# Designing an antibody Fv against acetone carboxylase

The binder covered a protruding loop, two strands and one face of a helix on its target, acetone carboxylase from Micromonosporaceae (the sequence may be a single domain). Every structure and effect on binding described here came from computation, not experiment.

Target sequence: MVEELSPQCSAKGCRASAAWQLLWNNPKLHDPQYRKTWLACADHRVSLGAFLEARSFLREVTPFVSADDASIS

Starting design: VH: QVQLVQSGAEVKKPGSSVKVSCKASGGTFSDYVYSWVRQAPGQGLEWMGGIFPRLGKINYAQKFQGRVTITADESTSTAYMELSSLRSEDTAVYYCAREPDESTSPHAAMAVWGQGTLVTVSS VL: AIRMTQSPSSVSASVGDRVTITCRASQGIHDDLAWYQQKPGRAPKLLISTADDLESGVPSRFSGGGSGRGFTLTISSLQLEDFATYYCQQTDDIPFTFGQGTKVEIK

Predicted starting complex, target first:
Amino acid sequence: MVEELSPQCSAKGCRASAAWQLLWNNPKLHDPQYRKTWLACADHRVSLGAFLEARSFLREVTPFVSADDASIS
Amino acid sequence: QVQLVQSGAEVKKPGSSVKVSCKASGGTFSDYVYSWVRQAPGQGLEWMGGIFPRLGKINYAQKFQGRVTITADESTSTAYMELSSLRSEDTAVYYCAREPDESTSPHAAMAVWGQGTLVTVSS
Amino acid sequence: AIRMTQSPSSVSASVGDRVTITCRASQGIHDDLAWYQQKPGRAPKLLISTADDLESGVPSRFSGGGSGRGFTLTISSLQLEDFATYYCQQTDDIPFTFGQGTKVEIK
Repeated sequence: MVEELSPQCSAKGCRASAAWQLLWNNPKLHDPQYRKTWLACADHRVSLGAFLEARSFLREVTPFVSADDASIS
Repeated sequence: QVQLVQSGAEVKKPGSSVKVSCKASGGTFSDYVYSWVRQAPGQGLEWMGGIFPRLGKINYAQKFQGRVTITADESTSTAYMELSSLRSEDTAVYYCAREPDESTSPHAAMAVWGQGTLVTVSS
Repeated sequence: AIRMTQSPSSVSASVGDRVTITCRASQGIHDDLAWYQQKPGRAPKLLISTADDLESGVPSRFSGGGSGRGFTLTISSLQLEDFATYYCQQTDDIPFTFGQGTKVEIK
């Protein structure tokens, strides 16, 4: 049976579990309310955030709570 | 998985208009940027404009401002590019393209391409 | 508009050669640079986005580098299927302009 993979860090080549959500948009391409999500492990939170921030794309950074962690039963 | 299928080749007279369609299959149509690029015979690639269908956000290259109209129809998952006041130098293959599925590229790089539509403008 | 200049305009090479193509921007574009391959009669194919991010399914002999204004595409060991025209494109600011192209030909 194929199992769903745990959500992983968006950094290229990283297989660490996500710990953070980075919500972003590109104002030249997207409507102001639209949000795309990158997931970041603790190690890549800063670098992925800096990438988006240098371009003024970063809107919000919040802790990521996986479906497994959020599920009560 | 995602495919972009464009309308067929057209032969047009100078001064007329052409409207090229680009039907997307697979995936959510409205949540991606679609771009239009043309290529004259033996020449390079030229970006014309793009659309984000969710709210109809549209951008045009200044060179084409006033002659190009880009639209999208969510109900048919189809983007359109119309070029008016055609001249012989508008003879080119016109491509539509869509940004990558994901998350590693925050810009409209063109990952999925239609097959191209040859538009020939001659008297 | 941001001008993108590729060099060389063409290169003659043999199978197994290392080929490097350069792309320069008229202003800083961060690393917002894509590379495409195009064979005659076919649509372009995205190879690399964000200067060095290799697209899925693209052979690992392709690599990208650079930032700011100067960028490179390298093919570490040229194969028969790599003879094509290559284009860079900046994706930093509208209009998203392309370089003129570099034709890689068999020697």

H: and L: mark the binder's heavy and light chains, and residues without a prefix belong to the target. Numbering is sequential along each chain. Each trial was built on the current lead, initially the starting design.

## Trial 1

L:Asp31 to Asn and L:Asp53 to Ser replaced acids that formed salt bridges with Arg55 and Lys12, respectively. Following these replacements, the complex showed essentially unchanged predicted binding, and neither was kept.

L:Asn31 hydrogen-bonded to Arg55, while L:Ser53 only grazed Lys12. L:Glu55 took over the Lys12 salt bridge, which may have compensated.

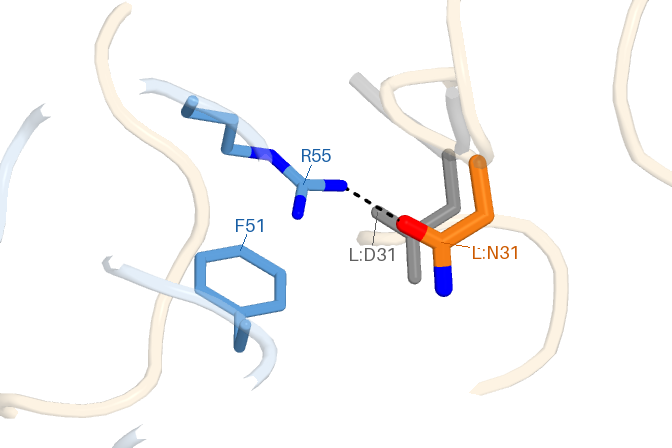
L:Asp31 to Asn beside Phe51 and Arg55, with the old side chain gray, the new one orange and target residues blue. Each close-up shows one of several predicted models, with close polar atoms joined by dashes; a bond that most other predictions lack is treated as absent in the text.

## Trial 2

The replacements were H:Phe52 to Tyr, H:Glu99 to Arg, L:Asp92 to Gln and L:Ile94 to Trp. H:Phe52 had rested against His30, Asp31 and Tyr34, H:Glu99 had paired with Lys36, and both light-chain residues had contacted Lys28. Against the target, this variant showed a loss in predicted affinity and was dropped.

It could not be placed reliably, so its contacts were unknown. Repulsion between H:Arg99 and Lys36 was one plausible cause.

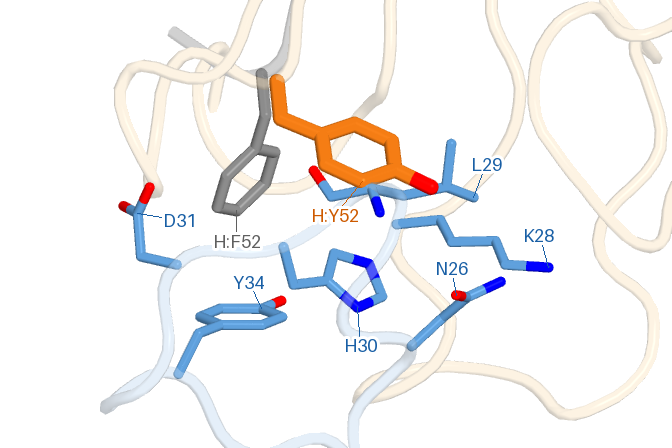
H:Phe52 to Tyr, laid onto the earlier design's pose, near His30, Asp31 and Tyr34.

## Trial 3

This trial combined H:Asp31 to Met, H:Leu55 to Tyr, H:Lys57 to Tyr and H:Ser103 to Phe. In that order, the old residues had brushed Tyr34, contacted Asp31, lain along Lys28 to His30, and made a backbone hydrogen bond with Trp38. The call was that predicted binding was down, and the current lead stayed.

No dependable binding orientation emerged. Three added aromatic rings may have crowded the interface, though none was tested alone.

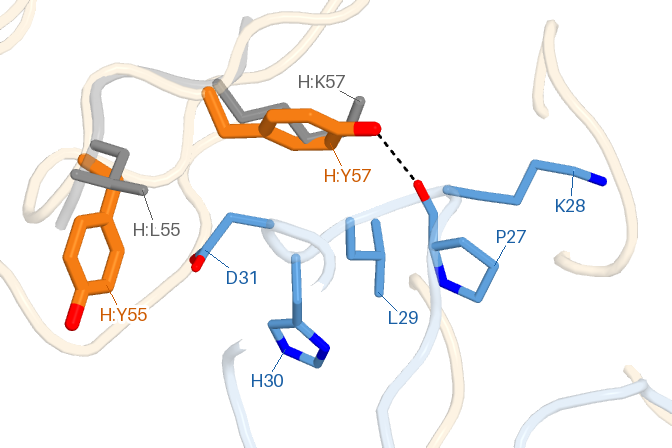
H:Lys57 to Tyr and H:Leu55 to Tyr beside the target loop from Pro27 to Asp31.

## Trial 4

H:Leu55 to Ser came with L:Asp31 to Thr. The leucine had met Asp31 through packing and a backbone hydrogen bond, and the aspartate had formed a salt bridge with Arg55. Predicted affinity was flagged as up, and the variant became the current lead.

H:Ser55 touched and hydrogen-bonded to Asp31, and L:Thr31 hydrogen-bonded to Arg55. A small hydroxyl group probably suited the acidic Asp31 better than leucine did, but either replacement could have supplied the gain.

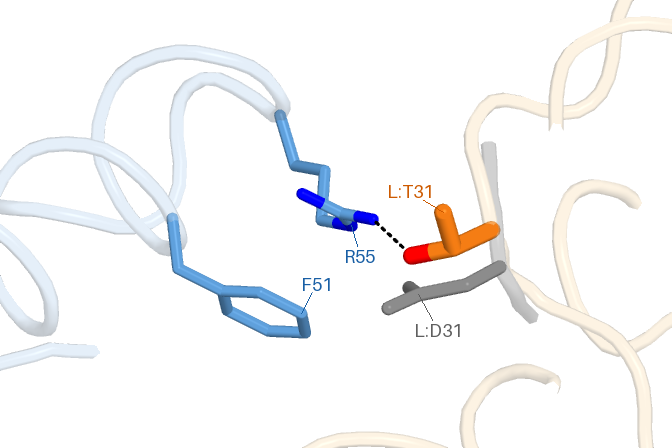
L:Asp31 to Thr beside Phe51 and Arg55.

## Trial 5

L:Phe96 to Lys removed a ring that sat against Leu29. The variant gave a large predicted affinity loss and was discarded.

The lysine found no lasting target contact. Leu29 apparently needed a nonpolar neighbor, a role that a flexible, charged side chain filled poorly.

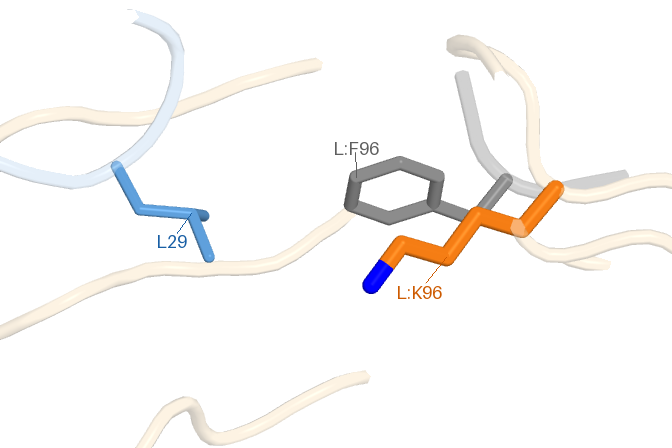
L:Phe96 to Lys beside Leu29.

## Trial 6

L:Asp32 to Ser and L:Phe96 to Ile changed a salt-bridge partner of Arg55 and the ring beside Leu29. Carrying both, the binder was strongly impaired in predicted binding relative to the current lead, which stayed.

Neither new residue held a contact, and packing also vanished between H:Lys57 and Leu29 and between L:His30 and Arg55. Isoleucine, though hydrophobic, perhaps lacked phenylalanine's reach, and the lost charge may also have mattered.

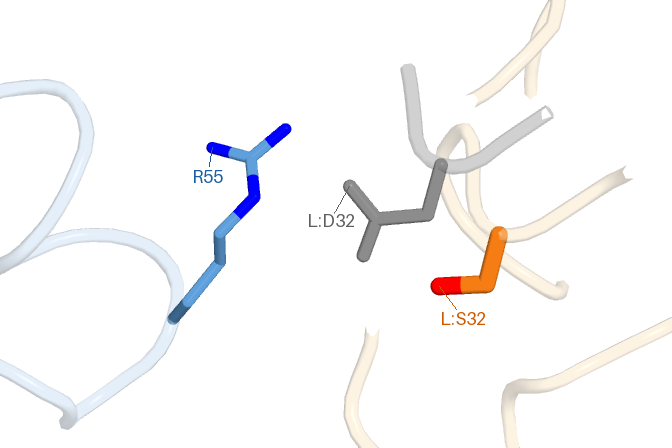
L:Asp32 to Ser beside Arg55.

## Trial 7

H:Lys57 to Arg accompanied H:Pro106 to Ser. The lysine had bonded to the Pro27 backbone and touched Leu29 and His30, while the proline had nestled among Trp24, Trp38, Phe51 and Phe57. After these replacements, modelled binding was about the same, and neither was retained.

H:Arg57 hydrogen-bonded to the Pro27 and His30 backbones and leaned on Lys28, while H:Ser106 merely skimmed Trp38. New contacts, including H:His107 against Phe51, may have offset the lost packing.

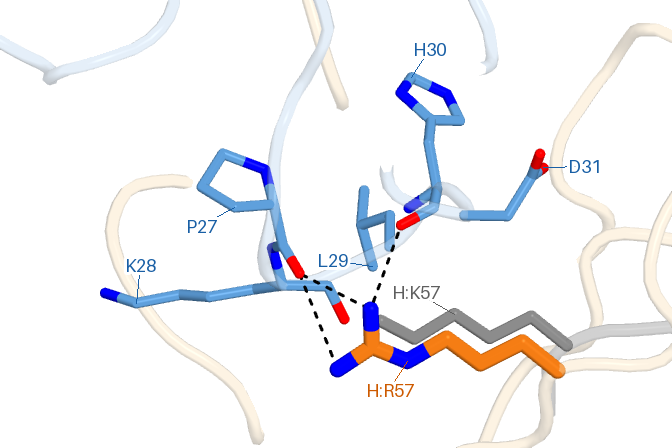
H:Lys57 to Arg beside the target loop from Pro27 to Asp31.

## Trial 8

H:Asp31 to Ala and H:Ser103 to Ala trimmed one residue that grazed Tyr34 and another with no stable contact in the current lead. Against the target, computed affinity showed no real change, so the current lead remained.

H:Ala31 still grazed Tyr34, and H:Ala103 made a backbone hydrogen bond with Trp38. Neither original side chain seemed to contribute much.

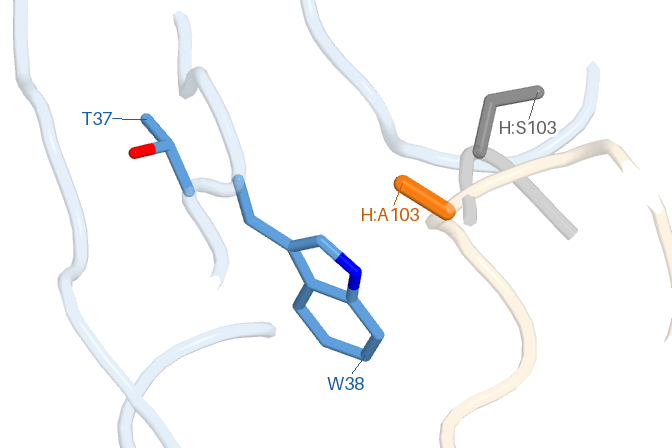
H:Ser103 to Ala beside Thr37 and Trp38.

## Trial 9

H:Glu102 to Asn and L:Asp32 to Ser neutralized an acid lying against Lys36 and another paired with Arg55. The prediction put binding sharply down, and the pair was rejected.

H:Asn102 kept no regular contact, and L:Ser32 scarcely reached Arg55. Both trials containing L:Ser32 fared badly, suggesting that the salt bridge mattered, although this replacement was never isolated.

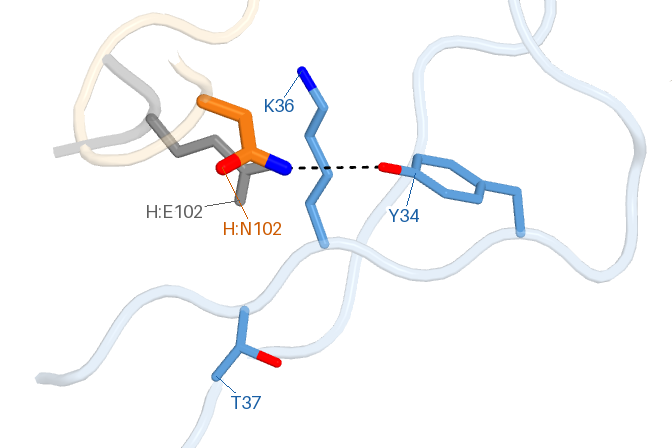
H:Glu102 to Asn near Tyr34, Lys36 and Thr37.

## Trial 10

The replacements were H:Tyr32 to Val, H:Pro106 to Ala, L:His30 to Gln and L:Thr91 to Asp. The proline had occupied the target's aromatic patch and the histidine had touched Arg55; the other two had no persistent contact. Predicted affinity registered as up, and all four entered the current lead.

H:Ala106 retained Trp24, Trp38 and Phe57 as neighbors, and L:Gln30 reached Ala54 as well as Arg55. H:Val32 and L:Asp91 stayed unengaged. These contacts did not clearly explain the gain.

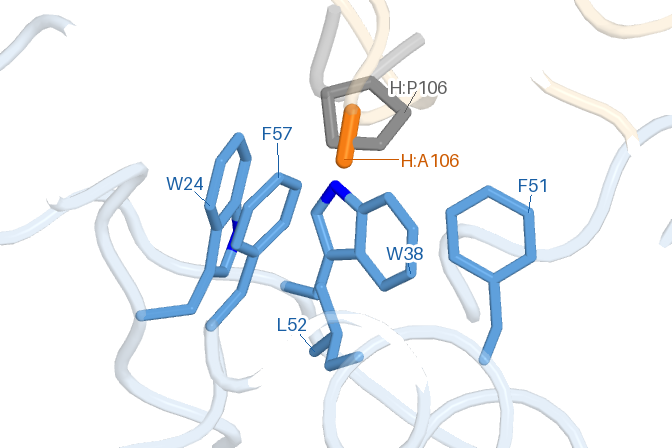
H:Pro106 to Ala among Trp24, Trp38, Phe51 and Phe57.

## Trial 11

H:Ala108 to Ile enlarged a residue that only just reached Leu29. The variant gave a predicted affinity gain and became the current lead.

H:Ile108 packed against Leu29, probably filling space that alanine had left open. Elsewhere, H:Ala106 gained a backbone hydrogen bond with Asn26 and H:Ser55 recovered its bond to Asp31, while L:Gln30 lost Ala54.

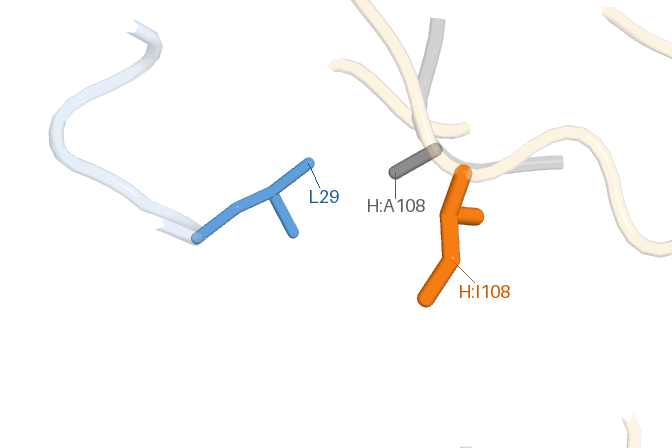
H:Ala108 to Ile beside Leu29.

## Trial 12

This trial made H:Thr28 to Ser, H:Arg54 to Leu, H:Ala106 to Pro and L:Gln30 to Gly. The threonine had no settled contact, and the others had touched Tyr34, the aromatic patch and Arg55, respectively. With all four, the binder was predicted to be greatly impaired relative to the current lead, and it was set aside.

H:Ser28 stayed unengaged, H:Leu54 still met Tyr34, and H:Pro106 added Phe51 and Leu52. However, L:Gly30 lost Arg55 and H:His107 lost Phe51. Those losses may have outweighed the added packing, but no single cause could be assigned.

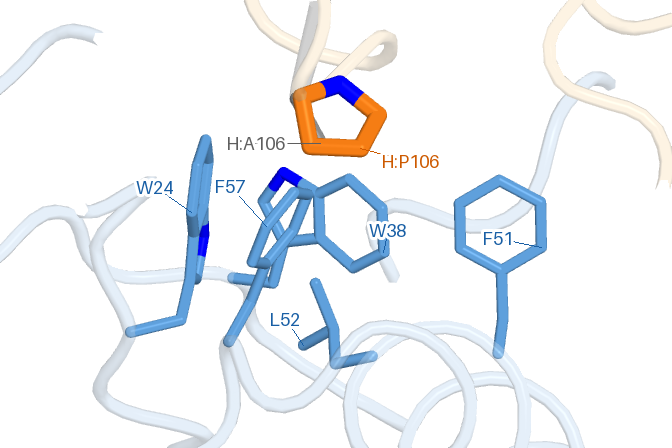
H:Ala106 to Pro among Trp24, Trp38, Phe51, Leu52 and Phe57.

## Trial 13

L:Asp92 to Gly removed a side chain that by then only brushed Lys28. Following this replacement, the complex showed roughly unchanged predicted binding, and the current lead stood.

Glycine brushed Lys28 too, and H:Lys57 lost its bond to the His30 backbone. The acid seemed dispensable, perhaps because L:Asp93 already paired with Lys28.

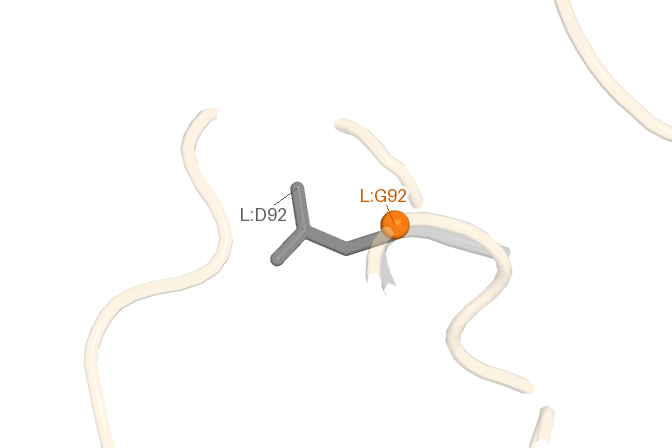
L:Asp92 to Gly, with no target residue near enough to draw.

## Trial 14

H:Asn59 to Glu replaced an amide that hydrogen-bonded to the Lys28 backbone. Against the target, the variant showed a large loss in computed affinity and was dropped.

H:Glu59 hardly reached Lys28, and H:His107 came away from Phe51. Asparagine can donate a hydrogen bond to a backbone carbonyl whereas charged glutamate cannot, which likely contributed.

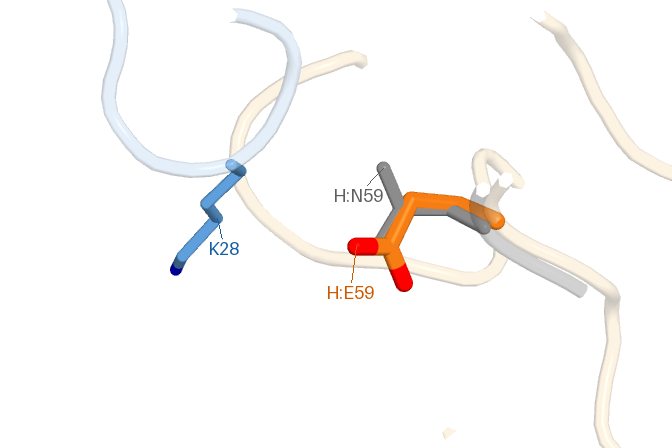
H:Asn59 to Glu beside Lys28.

## Trial 15

The replacements were H:Asp31 to Glu, H:Asn59 to Thr, H:Ser103 to Thr and H:Ile108 to Val. In order, the old residues had grazed Tyr34, bonded to the Lys28 backbone, made a backbone hydrogen bond with Lys36, and pressed against Leu29. The call was that predicted binding was down, so none was kept.

H:Glu31 hydrogen-bonded to Tyr34, and H:Thr59 and H:Val108 preserved their predecessors' contacts. H:Thr103 only skimmed Trp38, and the backbone bonds from H:Thr104 to Trp38 and H:Ala106 to Asn26 disappeared. CDR-H3, the loop carrying these positions, may have sat less well.

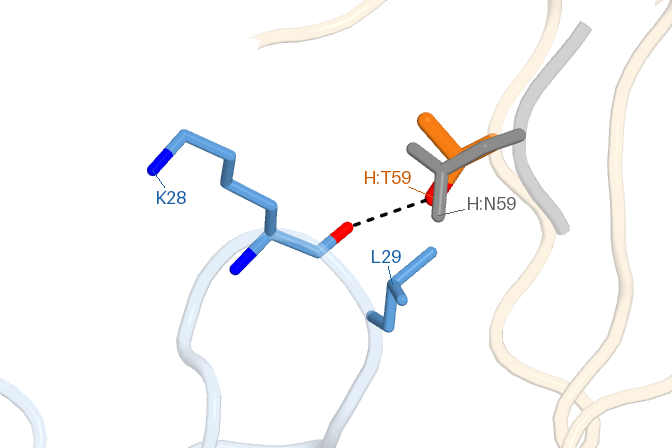
H:Asn59 to Thr beside Lys28 and Leu29.

## The final design

The best design came from trial 11, with a confidently modelled interface and far better predicted binding than the start. It carried H:Tyr32 to Val, H:Leu55 to Ser, H:Pro106 to Ala, H:Ala108 to Ile, L:His30 to Gln, L:Asp31 to Thr and L:Thr91 to Asp.

Final sequence: VH: QVQLVQSGAEVKKPGSSVKVSCKASGGTFSDVVYSWVRQAPGQGLEWMGGIFPRSGKINYAQKFQGRVTITADESTSTAYMELSSLRSEDTAVYYCAREPDESTSAHIAMAVWGQGTLVTVSS VL: AIRMTQSPSSVSASVGDRVTITCRASQGIQTDLAWYQQKPGRAPKLLISTADDLESGVPSRFSGGGSGRGFTLTISSLQLEDFATYYCQQDDDIPFTFGQGTKVEIK

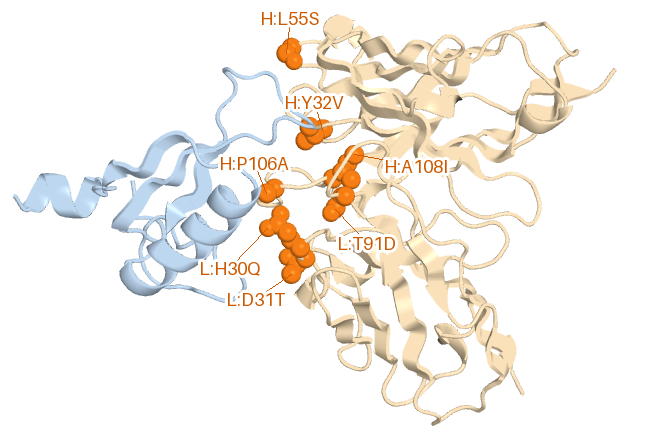
The final complex, with the target pale blue, the binder pale orange and side chains differing from the start as orange spheres.

## What this target wants

The predictions most clearly favored a hydrophobic enclosure for Leu29, formed by H:Val33, H:Ile108 and L:Phe96, and a neutral hydrogen-bond donor such as H:Asn59 at the Lys28 backbone. Single replacements supported the last three residues.

Evidence elsewhere came from combined replacements or retained contacts. Favored designs met the target's basic residues with acids: L:Asp32 at Arg55, H:Glu99 at Lys36 and L:Asp93 at Lys28. Small hydroxyl side chains suited H:55 and L:31, and alanine at H:106 sufficed for the aromatic patch, with CDR-H3 making backbone bonds to Asn26, Lys36 and Trp38.

The predictions disfavored lysine at L:96 and glutamate at H:59. Less directly, they argued against neutralizing L:Asp32, reversing the charge of H:Glu99, stripping the side chain from L:30, or adding several bulky rings at once.